Q: What chemical problem does this site on SdhE, an FAD assembly factor from Alphaproteobacteria, pose for a binder?

A: The site is largely helical and mixes acidic, basic and hydrophobic side chains. A binder has to cover the greasy parts while offering partners to any polar groups it takes out of water.

Q: The target's sequence is: MKENLNNKDLIIKKLIYRSKYTGTKETDILLSNFVDAHIYDLTFEQLKTYQSILDTGDPRIWRLAIDNEISNDEKELYLLNMIKKSGNIND

The starting binder, a 123-residue nanobody, is: QLQLVESGGGLVQAGGSLRLSCTASGFSDYMGWFRQGPGKEREFVASISTILGNTYYADSVKGRFTISRDNAKNTLYLQMNSLKSEDTAVYYCAAIRSKRRNAATRPEGYNYWGKGTRVTVSS

This is the structural model for those sequences.
């Protein structure tokens, strides 16, 4: 069935908007780099994990991606490492 | 306007179970349950995202409560097992159409609220 394809495109558009425009300037830039590089390549399960990261809010995102706090969720940690790399590339 | 109608509250003995329902009149990105006990602030219980199905639980209810949604009926459920006296509260269904980055566990993120259903757990 291709029903998830239409939902996937819709949720990706929502996640791009939430990533680029809805938080602090610094966190918006960090997440913007990540979604530009990776969001269309994420699986449905990875999109679900990314949404949970966004739902925790910018202070936690910053601690995990920049301040080296370690997540104990392996799926979360994988995406956070990709987010970290996206910030370093723009250096 | 999105309208939310709760049902299923009542009186139950400690250790018992209840299932709450909330019917929504339209689409939302997240739905959730909040509760307000006697003399307490409204607190988060559980929430679920509509498309991806992410679930979130307060630590006090993990393992005892299960949130779920019937997408065809726009109906949110809360299965409450192993009820304790501290679960006594008015339970509110809530929904959000916000696109902003926020915690799905905070009442400030929710724009639509039901009138609540009372749950009383007796010992």
């Amino acid at each position: 069935m291709k029903e998830n394809l239409n939902n996937k495109d819709l949720i990706i558009k929502k996640l791009i908007y939430r990533s680029k425009y809805t938080g602090t300037k610094e966190t918006d830039i960090l997440l913007s780099n990540f979604v530009d590089a990776h969001i269309y390549d994420l699986t449905f399960e990875q999109l679900k994990t990314y949404q949970s990261i966004l739902d925790t809010g910018d202070p936690r995102i910053w601690r995990l991606a920049i301040d080296n706090e370690i997540s104990n969720d392996e799926k979360e940690l994988y995406l956070l490492n990709m987010i970290k790399k996206s910030g370093n590339i723009n250096d | 306007q999105l309208q939310l109608v709760e049902s299923g509250g009542g009186l139950v003995q400690a250790g018992g179970s209840l299932r709450l329902s909330c019917t929504a009149s339209g689409f939302s990105d997240y739905m959730g349950w909040f509760r307000q006990g006697p003399g307490k602030e409204r607190e988060f219980v559980a929430s679920i995202s509509t498309i991806l199905g992410n679930t979130y639980y307060a630590d006090s209810v993990k393992g005892r409560f299960t949130i779920s949604r019937d997408n065809a009926k726009n109906t949110l459920y809360l299965q409450m097992n192993s009820l304790k006296s501290e679960d006594t509260a008015v339970y509110y269904c809530a929904a959000i159409r916000s696109k902003r980055r926020n915690a799905a566990t905070r009442p400030e993120g929710y724009n639509y609220w039901g009138k609540g259903t009372r749950v009383t757990v007796s010992s």

How should I read comparisons between its mutants?

A: Structures and binding outcomes alike are predictions, with no measurements behind them. Each mutant is made from, and compared with, the best design so far, called the reference. Numbering runs sequentially along each chain, without an antibody scheme.

Q: After A104V, is the binder predicted to bind more or less avidly?

A: More avidly, the prediction suggests. Binder A104 only grazes target D55, whereas valine rests against it and the two backbones form a hydrogen bond. The larger side chain may help seat the loop, although binder N54 loses its hydrogen bond to target Q51. This mutant becomes the reference.

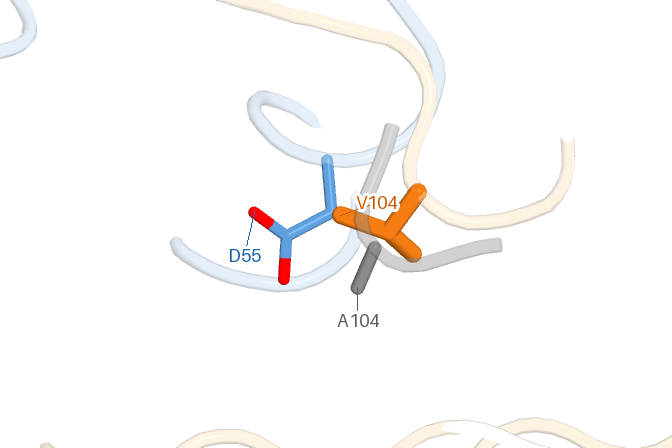
A104V beside target D55, with the old side chain gray, the new one orange and the target blue. These views use one predicted model apiece and draw its polar contacts as dashes; the description keeps to bonds found in a majority of the models.

Q: How does I51R with V104H stack up against the reference?

A: Far behind it in predicted binding, with no reliable placement on the target. In the reference, binder I51 lies against target I11 and K14, and binder V104 against target D55. Bulkier polar groups may fit poorly there, but their separate effects are unknown.

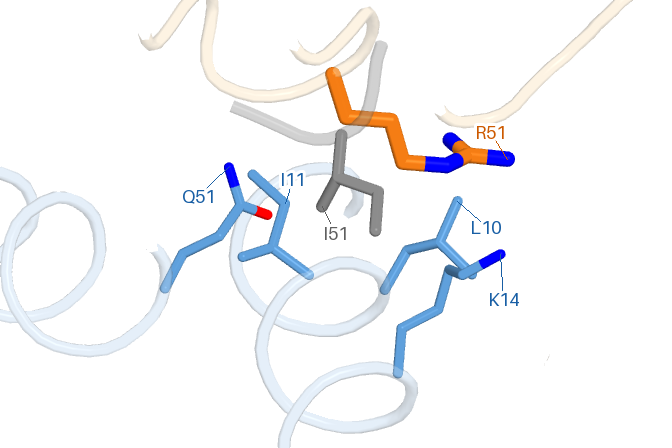
I51R with target L10, I11, K14 and Q51.

Q: Would Y30I with N102G be expected to bind less well?

A: Yes, weaker binding is predicted. Binder Y30 hydrogen-bonds to target R18 and D55, while isoleucine merely brushes D55. Binder position 102 makes scant contact either way, so losing tyrosine is the likelier cause, though glycine could also loosen the loop.

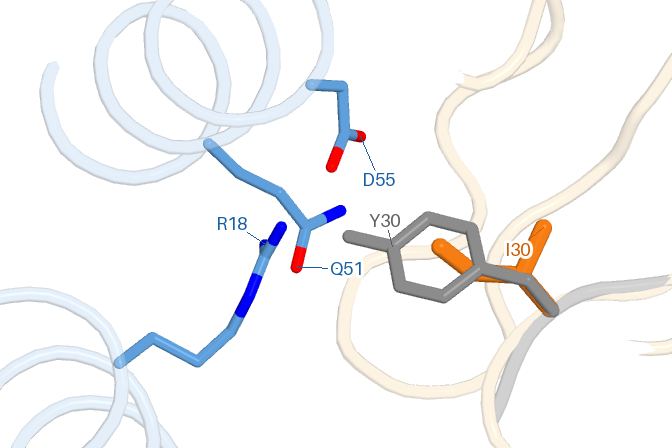
Y30I with target R18, Q51 and D55.

Q: How would binding shift if the binder took on Y56K and A103F?

A: It is predicted to weaken greatly, and no convincing complex emerges. Binder Y56 contacts target S52 and hydrogen-bonds to D55, while binder A103 skims target D55, T56 and G57. Lysine may substitute poorly for the ring, or phenylalanine may crowd its neighbours.

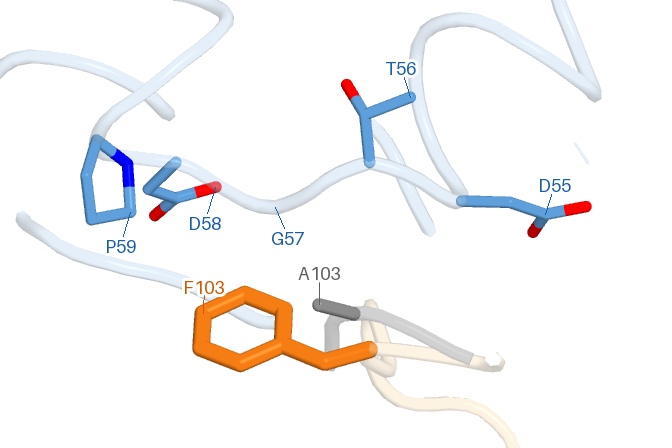
A103F with target D55, T56, G57, D58 and P59.

Q: How does S49K with K99S look for binding?

A: Very poor; predicted binding deteriorates sharply, with no dependable bound structure. Binder S49 hydrogen-bonds to target Q51, and a long lysine may not fit in its place. Binder K99 has only glancing contact with target Y17 and T22, but its replacement could still contribute.

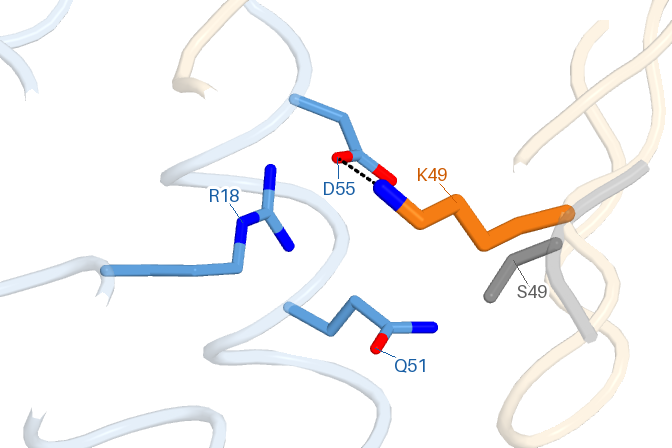
S49K with target R18, Q51 and D55.

Q: Is I51L with R100K likely to be harmful to binding?

A: No, it is predicted to be highly beneficial. Binder L51 keeps isoleucine's contacts with target I11 and K14 and also reaches L10. Where binder R100 hardly meets target T22 and G23, lysine settles against T22 and makes a backbone hydrogen bond to target R18. Binder N54 also regains its bond to target Q51. Either replacement, or both, may improve the fit, and both join V104 in the new reference.

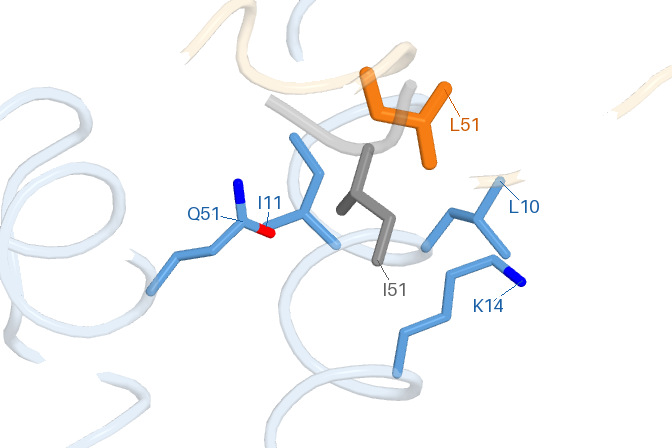
I51L with target L10, I11, K14 and Q51.

Q: After Y56H and R101Y, is the binder expected to bind more or less avidly?

A: Much less avidly, by prediction. Binder H56 preserves the hydrogen bond to target D55. Binder R101, however, forms salt bridges with target D28 and D58 and hydrogen-bonds to the backbone of R18 and S19, whereas tyrosine engages only R18. That lost network probably matters most, though the pair does not isolate it.

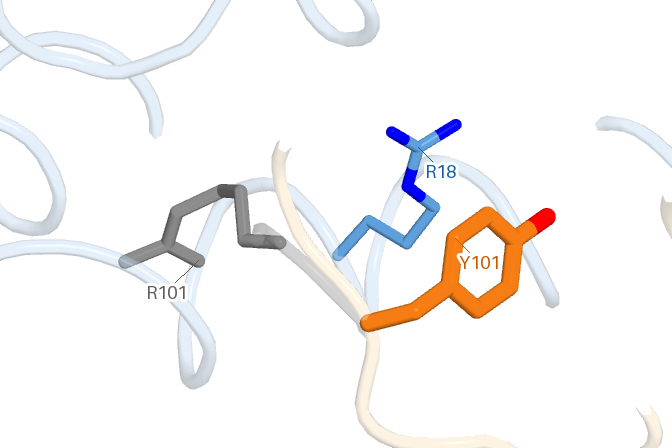
R101Y beside target R18, with the old binder laid onto the new pose.

Q: How does N54Q stack up against the reference?

A: Far behind it in computed binding. Binder N54 hydrogen-bonds to target Q51 and the backbone of K48. Glutamine touches target K48 and S52 but makes neither bond. The amide is the same, so its extra methylene presumably carries it out of position.

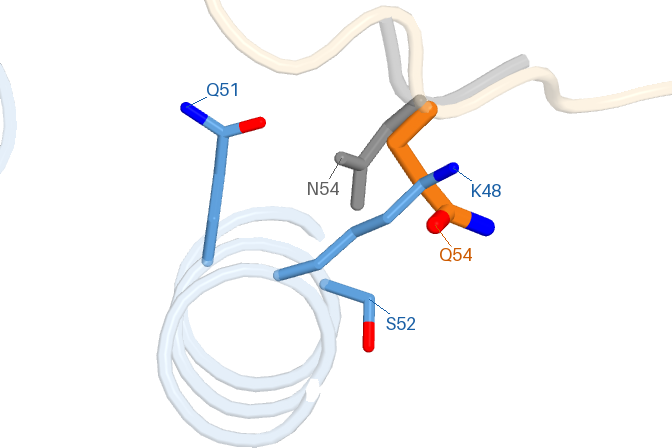
N54Q with target K48, Q51 and S52.

Q: Is L52D with R101L predicted to bind less well?

A: Yes, far weaker binding is expected, with no trustworthy arrangement of the partners. Binder L52 nestles among target I11, F44, L47, K48 and Q51, a largely hydrophobic setting where a carboxylate should be costly. Leucine at binder position 101 also cannot form arginine's salt bridges. Either could be responsible.

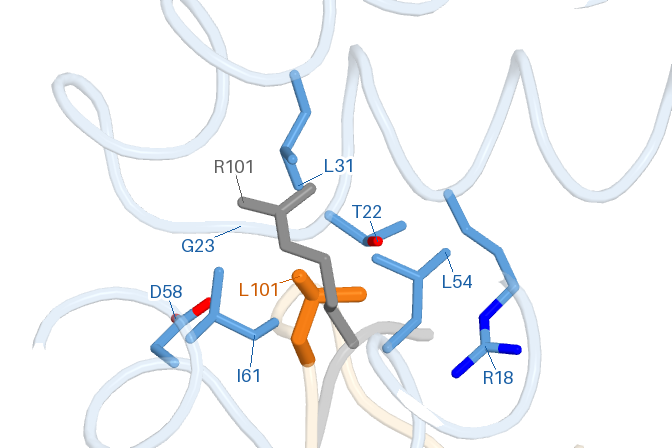
R101L with target R18, T22, G23, L31, L54, D58 and I61.

Q: How would binding shift with N54D?

A: It would be expected to weaken greatly, and the binder finds no clear seat. Aspartate is about the size of asparagine, but it is charged and its side chain cannot donate a hydrogen bond to the backbone of target K48. Together with N54Q, this suggests the position needs a donor at just asparagine's reach.

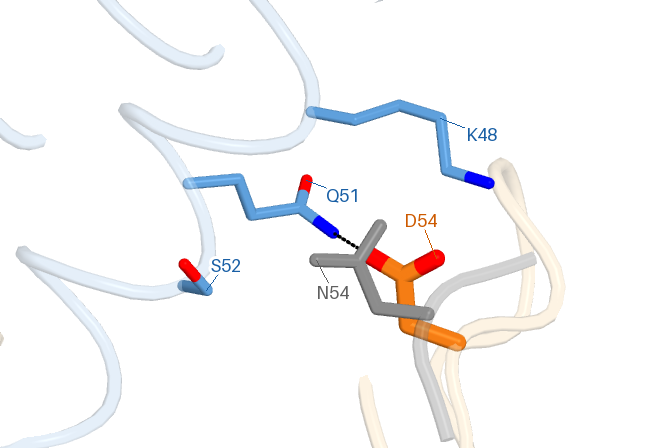
N54D with target K48, Q51 and S52.

Q: How does Y56F look for binding?

A: Poor; modelled binding deteriorates. Binder F56 lies against target S52, D55 and T56, but lacks the hydroxyl that bonds to D55. Binder K99 also loses its salt bridge to that aspartate. Ring contact apparently does not make up for those polar interactions.

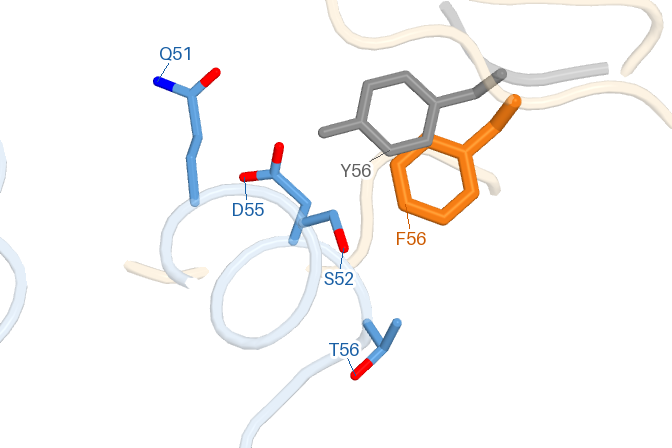
Y56F with target Q51, S52, D55 and T56.

Q: Is Y30F with L52D likely to be harmful?

A: Yes, it is predicted to be very harmful, leaving no credible complex. Binder Y30 hydrogen-bonds to target R18, Q51 and D55 in this reference, and phenylalanine lacks its hydroxyl. L52D again brings charge to the hydrophobic patch around target F44. Both mutants containing L52D fare badly, but each carries another replacement.

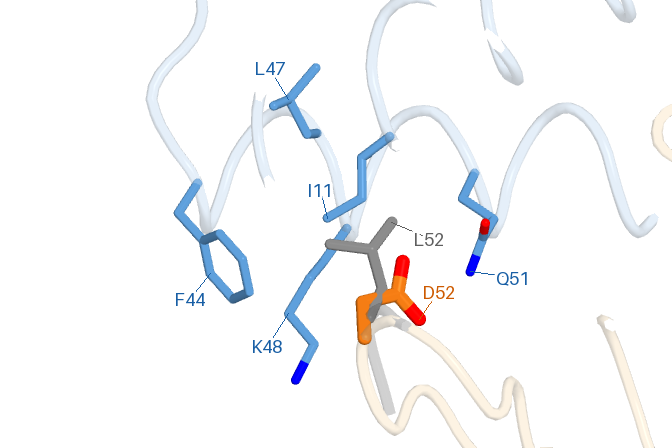
L52D with target I11, F44, L47, K48 and Q51, the mutant laid onto the earlier design's pose.

Q: After Y30S and G53P, is the binder predicted to bind more or less avidly?

A: Far less avidly, the prediction suggests. Binder S30 makes no lasting target contact, probably being too short to reach tyrosine's partners. Binder G53 only brushes target K48, and proline, which has no stable contact, may distort the turn. The salt bridge between binder D29 and target K14 also disappears.

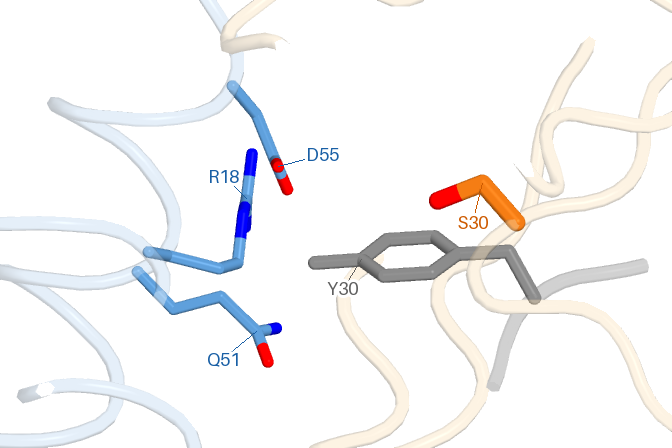
Y30S with target R18, Q51 and D55.

Q: How does Y30T with L52K stack up?

A: Far behind the reference in predicted binding, with the bound arrangement too uncertain to read. Threonine probably cannot span the distance to target R18, Q51 and D55. Lysine puts a positive charge where binder L52 meets hydrophobic residues and target K48. Their contributions cannot be separated.

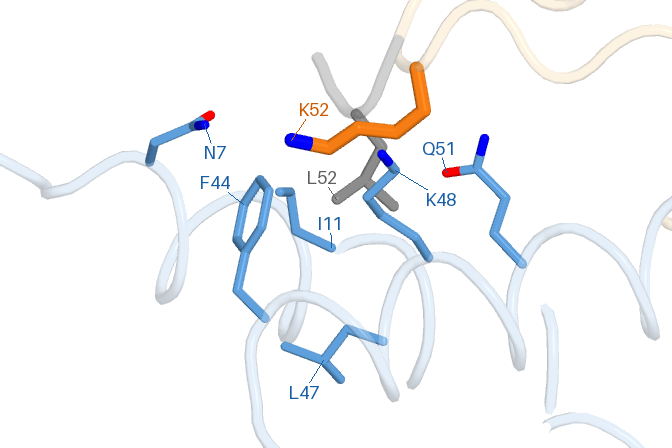
L52K with target N7, I11, F44, L47, K48 and Q51.

Q: Would Y30I with K100R be expected to bind less well?

A: Yes, weaker binding is predicted. Isoleucine again gives up the hydrogen bonds of binder Y30. Restoring binder R100 loses the backbone hydrogen bond to target R18 and leaves only faint contact with T22 and G23. Both losses plausibly contribute.

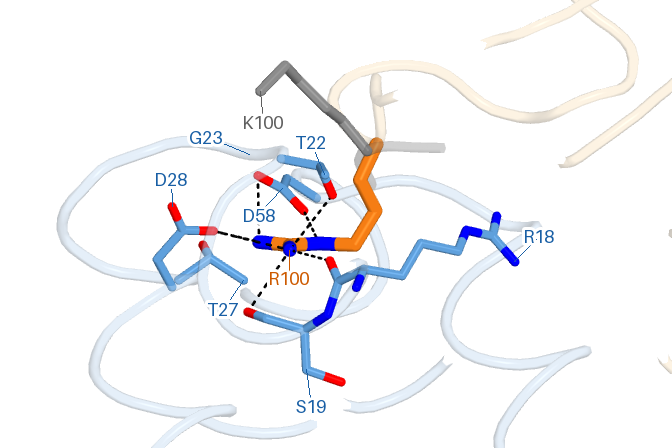
K100R with target residues including R18, T22 and G23, the old binder laid onto the new pose.

Q: How would binding shift with R101L alone?

A: It is predicted to weaken greatly. Leucine contacts target T22, G23, L54, D58 and I61, and its backbone bonds to that of D58. Gone, though, are the salt bridges to target D28 and D58 and the hydrogen bonds to the R18 and S19 backbone. As R101Y also suggests, this pocket seems to need arginine's charge and donors, beyond mere bulk.

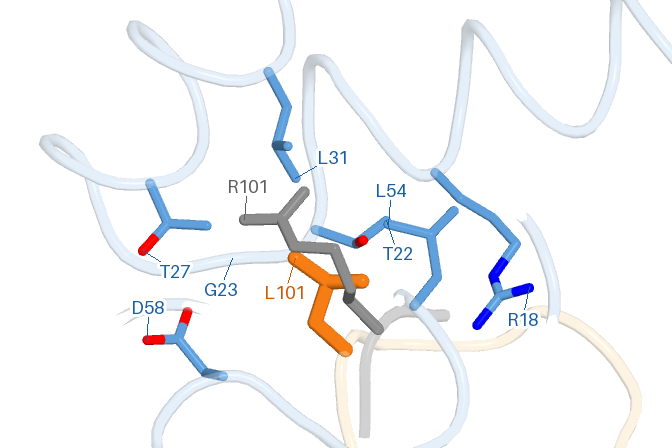
R101L with target R18, T22, G23, T27, L31, L54 and D58.

Q: How does K99R look for binding?

A: Poor; computed binding declines. Binder K99 lies against target R18, despite their like charges, and forms a salt bridge with target D55. Arginine stays against R18, loses the bridge and approaches the positive target K14. The same charge in a different shape seems to forfeit the attraction while still meeting repulsion.

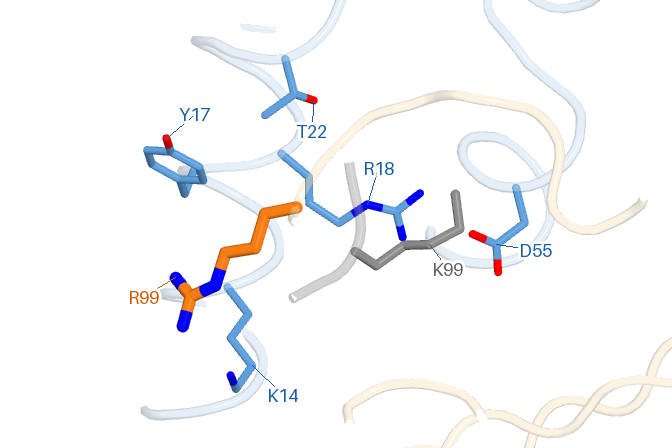
K99R with target K14, Y17, R18, T22 and D55.

Q: Which design ranks highest overall?

A: The one carrying I51L, R100K and A104V. It is predicted to bind far better than the start, and its interface is modelled with confidence.

Its sequence is: QLQLVESGGGLVQAGGSLRLSCTASGFSDYMGWFRQGPGKEREFVASISTLLGNTYYADSVKGRFTISRDNAKNTLYLQMNSLKSEDTAVYYCAAIRSKKRNAVTRPEGYNYWGKGTRVTVSS

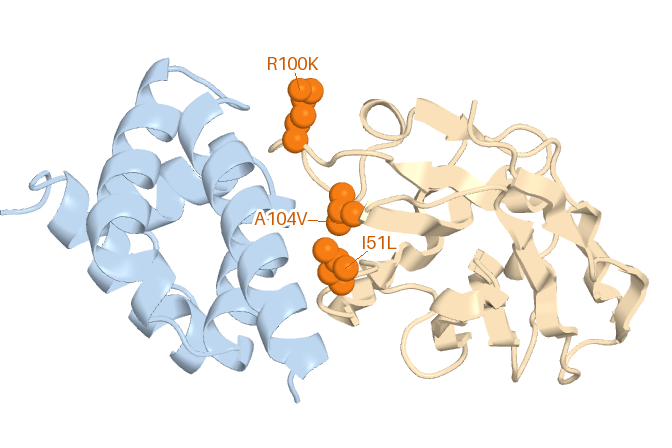
The whole final complex, with the target pale blue, the binder pale orange and the side chains from I51L, R100K and A104V as orange spheres.

Q: What does this target want from a binder?

A: The predictions favor precisely placed polar groups, and the single replacements give the clearest evidence. Binder R101 supplies charge to target D28 and D58 and donors to the nearby backbone. Binder N54 offers a short, neutral amide to target K48 and Q51. Binder Y56 and K99 meet target D55 with a hydrogen bond and a salt bridge, while valine is preferred to alanine beside that aspartate at binder position 104.

The paired replacements give less certain guidance. They favor binder Y30 reaching target R18, Q51 and D55, and a small, polar binder S49 beside target Q51. They also favor leucines at binder positions 51 and 52, covering target L10, I11, F44 and L47, and lysine at binder position 100, against target T22.

The predictions disfavor charge on that hydrophobic patch, uncharged bulk in place of binder R101, and loss of the tyrosines' hydrogen bonds. Even conservative replacements deserve caution, since N54Q, N54D, Y56F and K99R all lower predicted binding.